# Reading the interface between a nanobody and an AlpA family protein

The starting design is a 124-residue nanobody that sits against a largely helical face of its target, an AlpA family phage regulatory protein from bacteria.

Target: MSTTSIIPTPEQRLKILHVYGEKGDRLVREKERKYITTISRSTAWKLEKAGKFPRRKSLGAKSCGWLLSDLLYWINKK

Starting nanobody: EVQVVESGGGLVQPGGSLRLSCAASGFNNSFDRRNVAWYRQAPGNQHERVAIIMPAGGELYRDSVKGRFTISRDNAKNTGYLQMNSLKSEDTAVYYCATLKTDPHIDPVLDMYWGQGTQVTVSS

Here is the predicted structure of the unmutated complex.
């Protein structure tokens, strides 16, 4: 079965984090997201609205970002 | 026969700079589809990922080197690079280059190639 889901399973999260040398998941803010994914803020926003990019997580006022595992999975989905 | 060879290590004083090179061969025009990663190991420690650059150019750094180290690649030369600035004594280690494919459906450890390492020593 081809899995084109944008949302990785818990097992897939652990595996992709391990491959990239990350000991655990974390919230990634816009500056680092750009370094990781190479796409512009406007492109990421456009893709997110179209359901083609991981959704942002909000952690209260002014605190938002992406899960690292979501970004890494999205980069490697193909 | 895939090969990965690191070079560019040496002895430098704190605050100094080094540029490491990672020459890859034997990938039959597939180098551009692989991640290039730098790991390091100091005596008595586990390997730790320093930086990785992805096929599309995305970069991920260990927190302790952010802003000081820059990873890059030249796919035409099948070569990765690690520019290390503002070096500190804690950066002393053997640095290893690895090339790896990643796939959410495959264990990437089965498709990873390492070099022999290059020694970086930061001492006053």
């Amino acid at each position: 079965m081809s899995t084109t889901s944008i949302i990785p399973t818990p097992e897939q999260r652990l595996k992709i984090l391990h491959v990239y040398g990350e000991k655990g998941d974390r919230l990634v803010r816009e500056k680092e997201r750009k370094y990781i994914t190479t796409i512009s803020r406007s492109t990421a926003w456009k893709l997110e609205k179209a359901g083609k990019f991981p959704r942002r997580k909000s952690l209260g006022a002014k605190s938002c970002g992406w899960l690292l595992s979501d970004l890494l999975y999205w980069i490697n989905k193909k | 026969e895939v090969q990965v060879v690191e070079s560019g290590g040496g002895l430098v004083q704190p605050g100094g700079s080094l540029r490491l090179s990672c020459a890859a061969s034997g990938f039959n025009n597939s180098f551009d589809r692989r991640n290039v990663a730098w790991y390091r190991q100091a005596p008595g420690n586990q390997h730790e990922r320093v930086a990785i650059i992805m096929p599309a150019g995305g970069e991920l750094y260990r927190d302790s080197v952010k802003g000081r180290f820059t990873i890059s690649r030249d796919n035409a030369k099948n070569t990765g690079y690690l520019q290390m600035n503002s070096l500190k004594s804690e950066d002393t280690a053997v640095y290893y280059c690895a090339t790896l494919k990643t796939d959410p459906h495959i264990d990437p450890v089965l498709d990873m190639y390492w070099g022999q390492g290059t020694q970086v020593t930061v001492s006053s």

Residues are numbered sequentially along each chain, not by an antibody scheme. The binder's N35, R49, I52, M54, L60 and T102 surround target Y20. CDR2 also meets target Y35, while CDR3 reaches target V19, Y73 and N76. All structures are computed, and every statement about binding is a prediction drawn from them, not a measurement. Each mutant is built on and compared with the reference, the best design so far.

## G57E

What if binder G57, which grazes target T38 from CDR2, becomes glutamate?

The mutant is predicted to bind much more weakly and has no reliable pose. There may be little room for a side chain here.

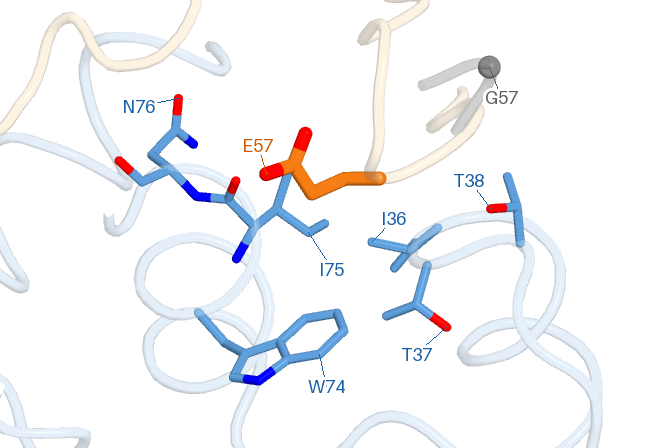
G57E laid onto the earlier pose, with the old residue gray, the new one orange and target residues, including I36 and T38, blue. Each close-up shows one of several predicted models, with close polar atoms joined by dashes; the text goes by what most predictions agree on, which may be fewer bonds.

## E59D

Binder E59 shares a backbone hydrogen bond with target Y35. Does shortening it to aspartate matter?

The swap is predicted to weaken binding greatly, leaving the placement uncertain. Charge is unchanged, so length or backbone preference probably matters.

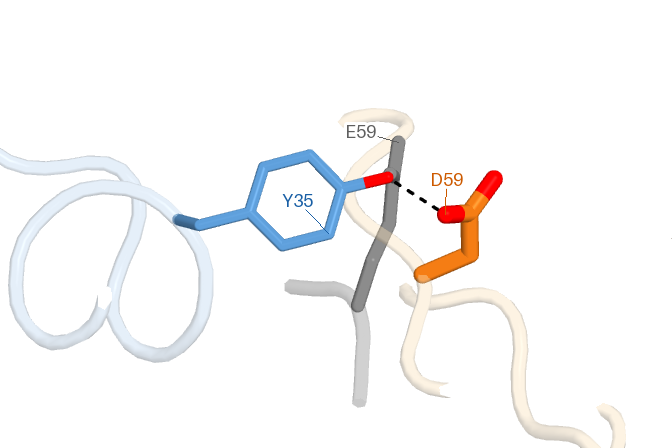
E59D beside target Y35.

## L60Y

How does tyrosine fare in place of binder L60, which rests against target Y20, E22 and I36?

It makes a far poorer predicted binder, with no convincing pose. The ring may be too large for the space leucine fills.

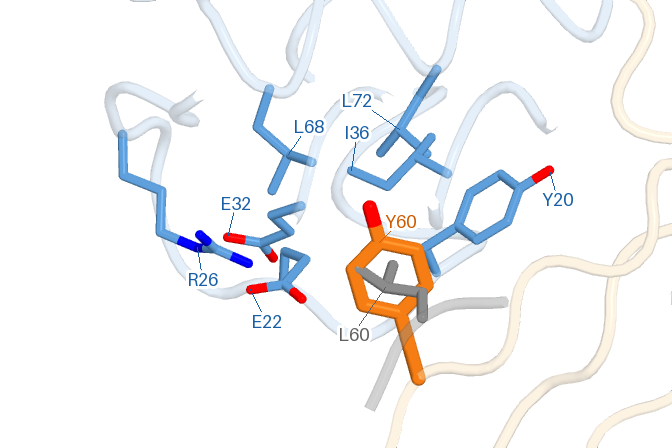
L60Y among target Y20, E22 and I36.

## E59L

What happens when binder E59, the backbone partner of target Y35, becomes leucine?

This mutant is predicted to bind more tightly and becomes the reference. The backbone bond persists, so the contacts do not explain the gain. A nonpolar side chain may be a better neighbor for the tyrosine ring.

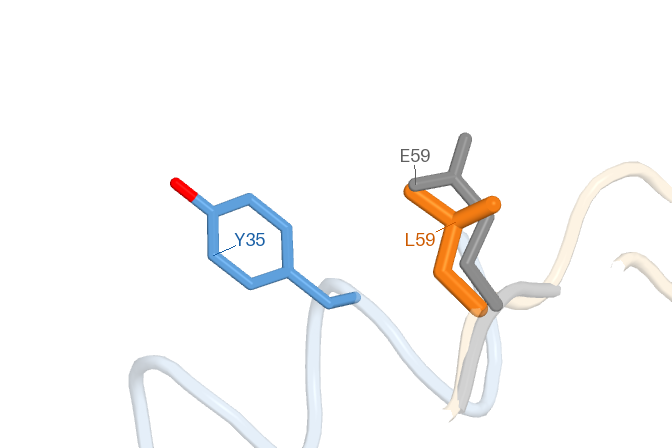
E59L next to target Y35.

## G58N

Binder G58 brushes target Y35, I36 and T38. What does asparagine do there?

Predicted binding is much weaker, and no dependable pose emerges. Glycine may permit a close approach that a side chain obstructs.

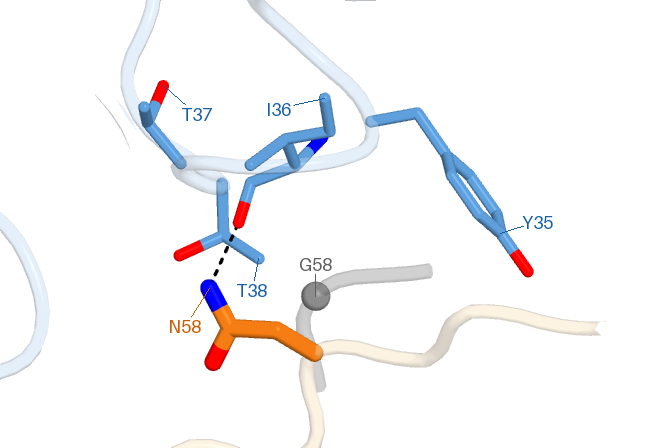
G58N near target Y35, I36 and T38.

## P104K and P108Q

In CDR3, P104 lies against target Y73 and P108 against target V19. What if they become lysine and glutamine, respectively?

The pair is predicted to strengthen binding, and both swaps are carried forward. K104 hydrogen-bonds through its backbone to target K77, while Q108 has no lasting contact. Binder V109 takes over at target V19, and binder L60 leaves target Y20. Losing the prolines may let the loop resettle, but neither swap can be credited alone.

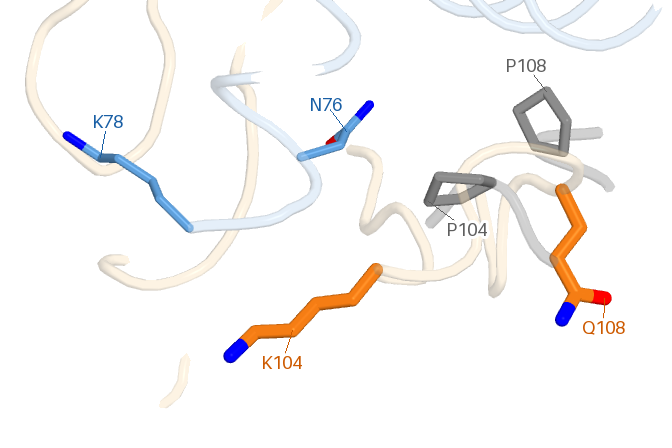
P104K and P108Q near target N76 and K78, with the old binder laid onto the new pose.

## G58Y

What comes of putting tyrosine at binder G58, in light contact with target Y35, I36 and T38?

The result is a much poorer predicted binder that cannot be placed reliably. The ring probably crowds this stretch of the target.

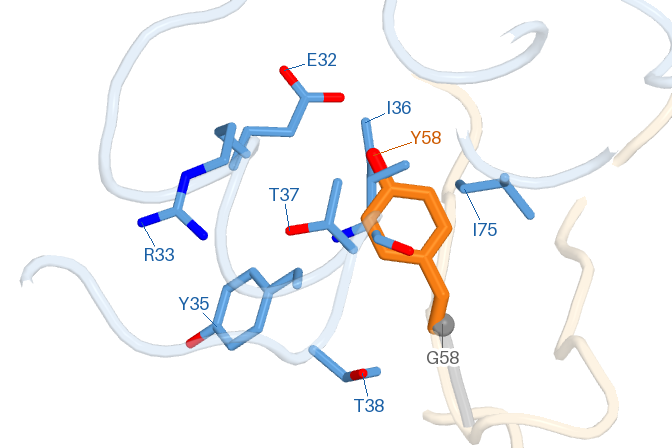
G58Y overlaid on the earlier pose, near target Y35, I36 and T38.

## M54I and L59Y

Binder M54 leans on target Y20 and I75, and binder L59 bonds to the backbone of target Y35. How do isoleucine at 54 and tyrosine at 59 compare?

Together they are predicted to weaken binding sharply, with no trustworthy pose. Branched isoleucine might fit less well than flexible methionine, though either swap could be responsible.

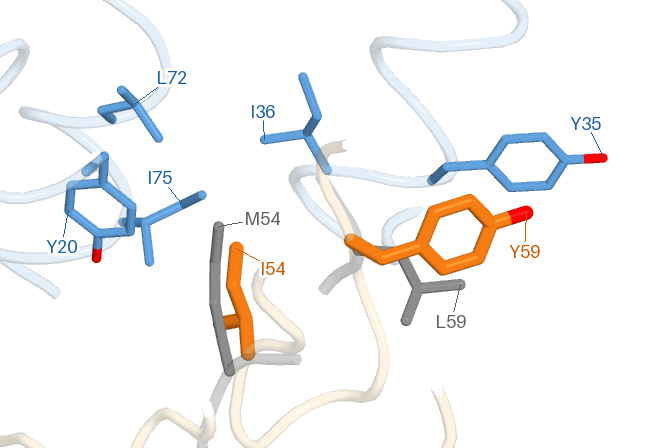
M54I and L59Y with target Y20, Y35 and I75.

## G58F

And phenylalanine at binder G58, which skims target Y35, I36 and T38?

This mutant is predicted to bind far more weakly, its position unresolved. That suggests tyrosine's hydroxyl is not the main obstacle in G58Y.

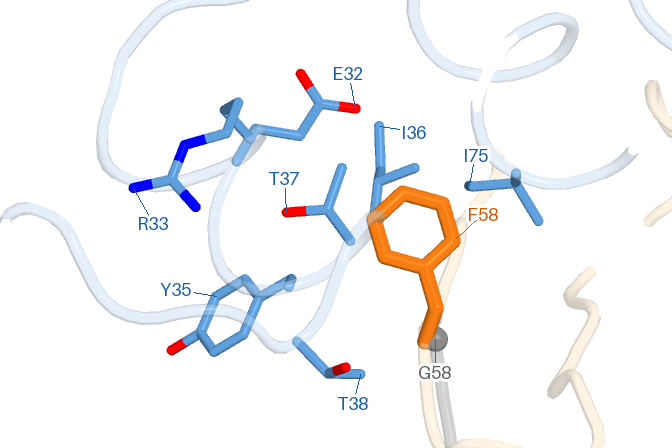
G58F superposed on the earlier pose, beside target Y35, I36 and T38.

## G57L and G58W

Both binder glycines lightly touch target Y35 and T38, and G58 also grazes target I36. What if G57 becomes leucine and G58 tryptophan?

The swaps are predicted to weaken binding greatly, and no credible pose results. Added bulk is a plausible cause, although their effects cannot be separated.

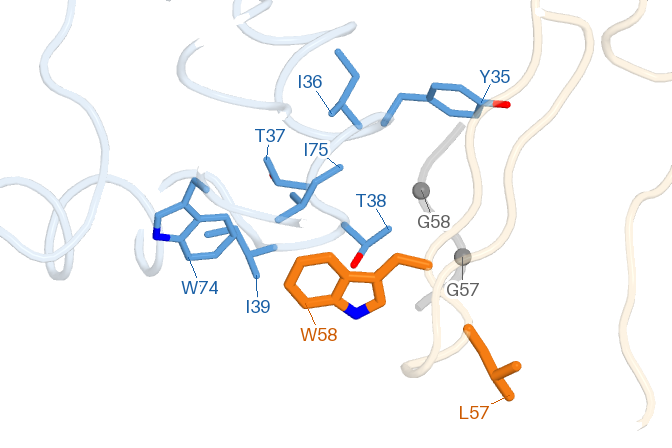
G57L and G58W near target Y35, I36 and T38.

## L59N

How does asparagine serve in place of binder L59, whose backbone pairs with target Y35?

It gives a poorer predicted binder. The backbone bond survives, but binder L60 loses contact with target E22. As with aspartate, a short polar side chain may support the local backbone shape less well.

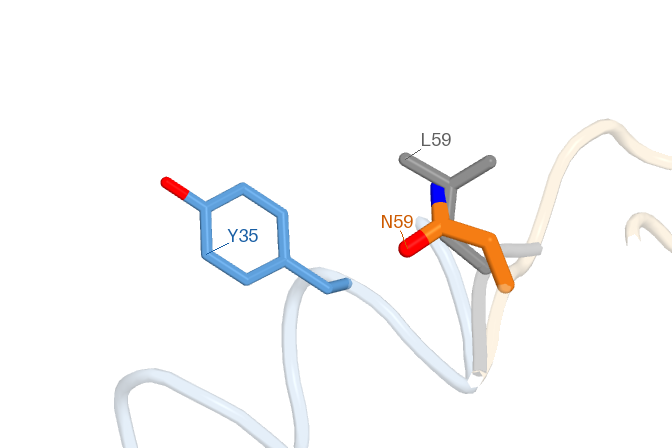
L59N alongside target Y35.

## K104Y

The backbone of binder K104 hydrogen-bonds to target K77. What changes with tyrosine?

The mutant is predicted to bind more weakly. Y104 only brushes target N76 and K77, and binder L60 trades target E22 for Y20. The ring may shift the loop out of hydrogen-bonding position.

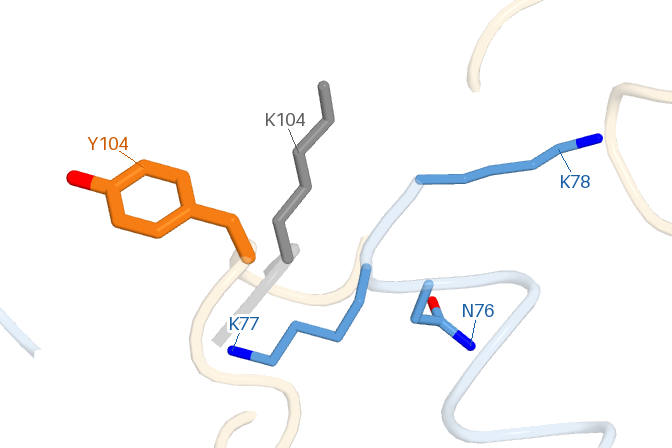
K104Y with target N76, K77 and K78.

## D103S

What if binder D103, in faint contact with target N76, becomes serine?

Predicted binding is about the same, and the reference stands. S103 keeps the faint contact, while binder K104 loses its bond to target K77. That bond seems dispensable here, so its loss alone may not explain K104Y.

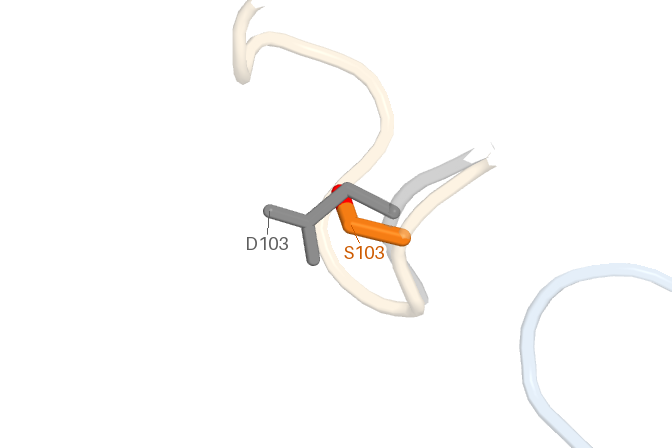
D103S, with no target residue near enough to draw.

## N35T and D107E

In the reference, N35 of CDR1 just touches target Y20, and D107 of CDR3 grazes target K15. What follows from threonine at 35 and glutamate at 107?

This is a far poorer predicted binder. T35 still brushes target Y20, while E107 lies against target Q12 and K15 and hydrogen-bonds to Q12. These contacts do not account for the drop.

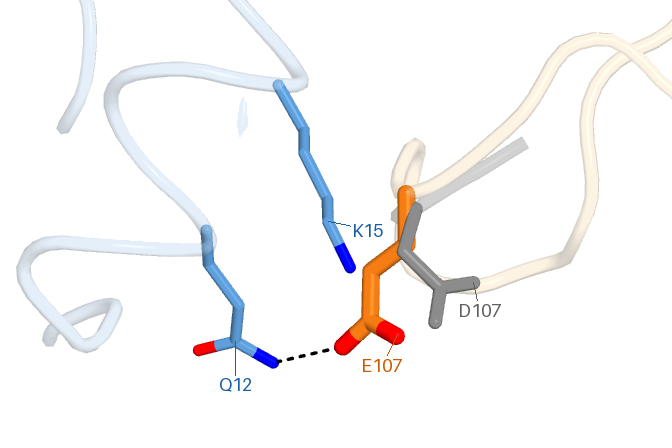
D107E beside target Q12 and K15.

## L60N

Binder L60 now rests on target E22 and I36. How does the similarly sized asparagine do?

It is predicted to weaken binding severely, leaving no clear pose. Taken with L60Y, this suggests the site needs both moderate size and a nonpolar surface.

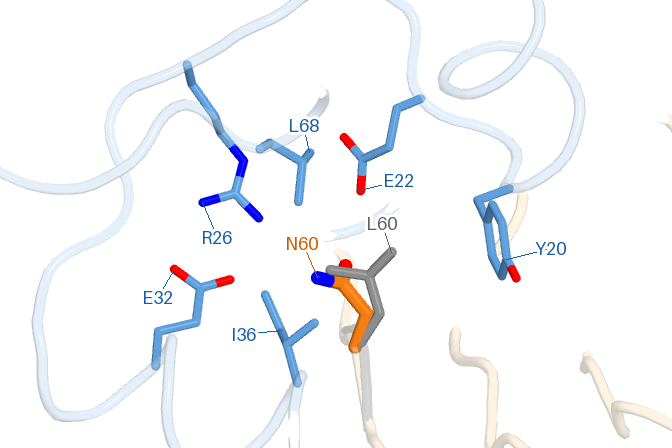
L60N laid onto the earlier pose, among target Y20, E22 and I36.

## V109Y

What is the effect of tyrosine at binder V109, which sits against target V19?

Predicted binding is essentially unchanged, so valine stays. Y109 finds no consistent partner, binder K104 loses its bond to target K77, and binder L60 regains target Y20. These shifts may offset one another.

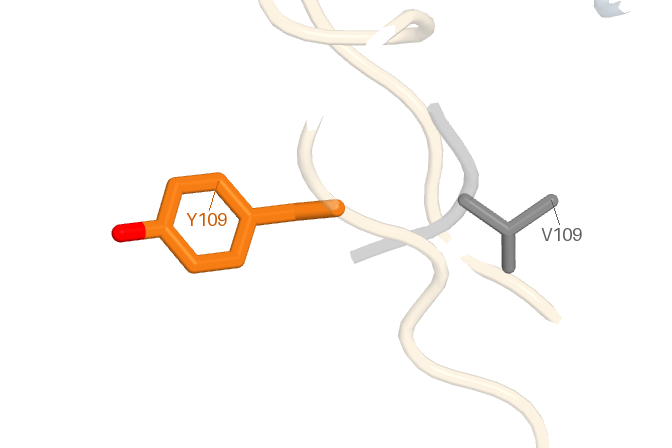
V109Y with the old binder laid onto the new pose and no target residue close enough to show.

## G58V and L59I

Binder G58 skirts target Y35, I36 and T38, while binder L59 pairs with the Y35 backbone. What if they become valine and isoleucine?

The mutant is predicted to bind much more weakly and lacks a reliable placement. The other G58 swaps make valine the likelier cause, but isoleucine is not tested alone.

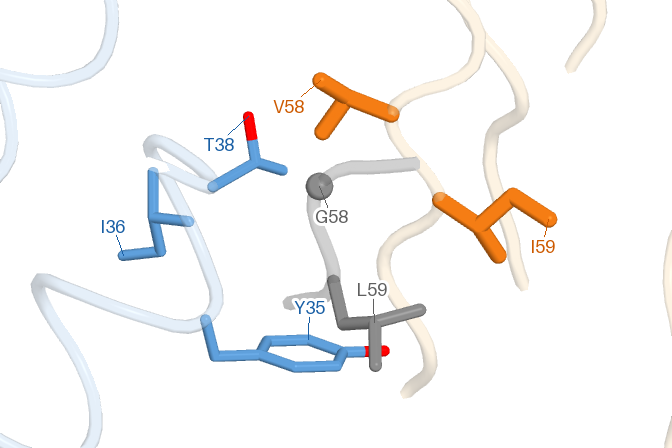
G58V and L59I near target Y35, I36 and T38.

## L59P and H105I

What about proline at binder L59, backbone-bonded to target Y35, together with isoleucine at binder H105, which grazes target K77?

The combination is a much poorer predicted binder with no settled pose. Proline lacks an amide hydrogen and could disrupt the backbone pairing, though H105I may contribute.

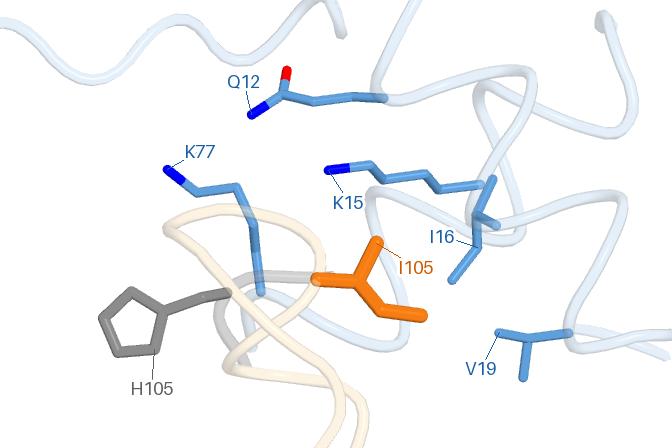
H105I with target Q12, I16 and K77.

## D107E

Binder D107 makes only slight contact with target K15. What does glutamate do by itself?

The swap is predicted to strengthen binding and is kept. E107 lies against target Q12, K15, I16 and Y73 and forms a salt bridge with K77, probably helped by its extra methylene. The backbone of binder D103 gains a hydrogen bond to target N76, and binder K104 gains one to the backbone of target K78. This points to N35T as the damaging swap in the earlier pair.

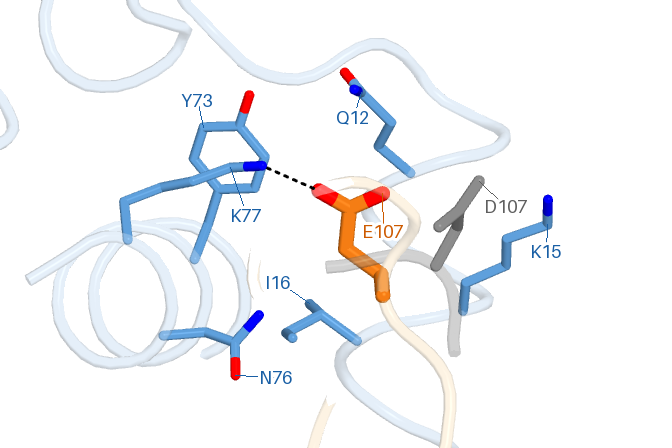
D107E among target Q12, K15, I16, Y73 and K77.

## E59L, P104K, P108Q and D107E together

The best design of the series carries these four swaps. It is predicted to bind far more tightly than the start, with moderate confidence in the modeled interface.

Final nanobody: EVQVVESGGGLVQPGGSLRLSCAASGFNNSFDRRNVAWYRQAPGNQHERVAIIMPAGGLLYRDSVKGRFTISRDNAKNTGYLQMNSLKSEDTAVYYCATLKTDKHIEQVLDMYWGQGTQVTVSS

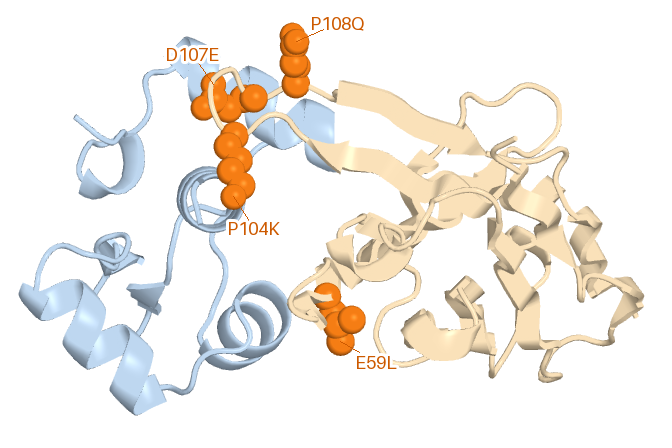
The final complex, with the target pale blue, the binder pale orange and side chains that differ from the start as orange spheres.

## What does this target want from a binder?

The predictions favor a compact, largely nonpolar CDR2. Binder I52 and M54 cover target Y20, leucine at 59 lies on target Y35 and pairs with its backbone, and leucine at 60 fits against target E22, I36 and L72. Framework R49 and K66, never varied here, supply positive charges for target E22 and E32.

In CDR3, they favor glutamate at 107 reaching target K77, and lysine over tyrosine at 104, with glutamine at 108 supported only as part of a pair. Binder T102 touches target V19 and hydrogen-bonds to N76, while positions 103 and 109 each tolerate the one alternative tried.

They argue against replacing the binder's glycines at 57 and 58, and against short polar residues at 59, tyrosine or asparagine at 60, and probably threonine at 35. Even a residue that hardly touches this target can matter, perhaps for the room it leaves.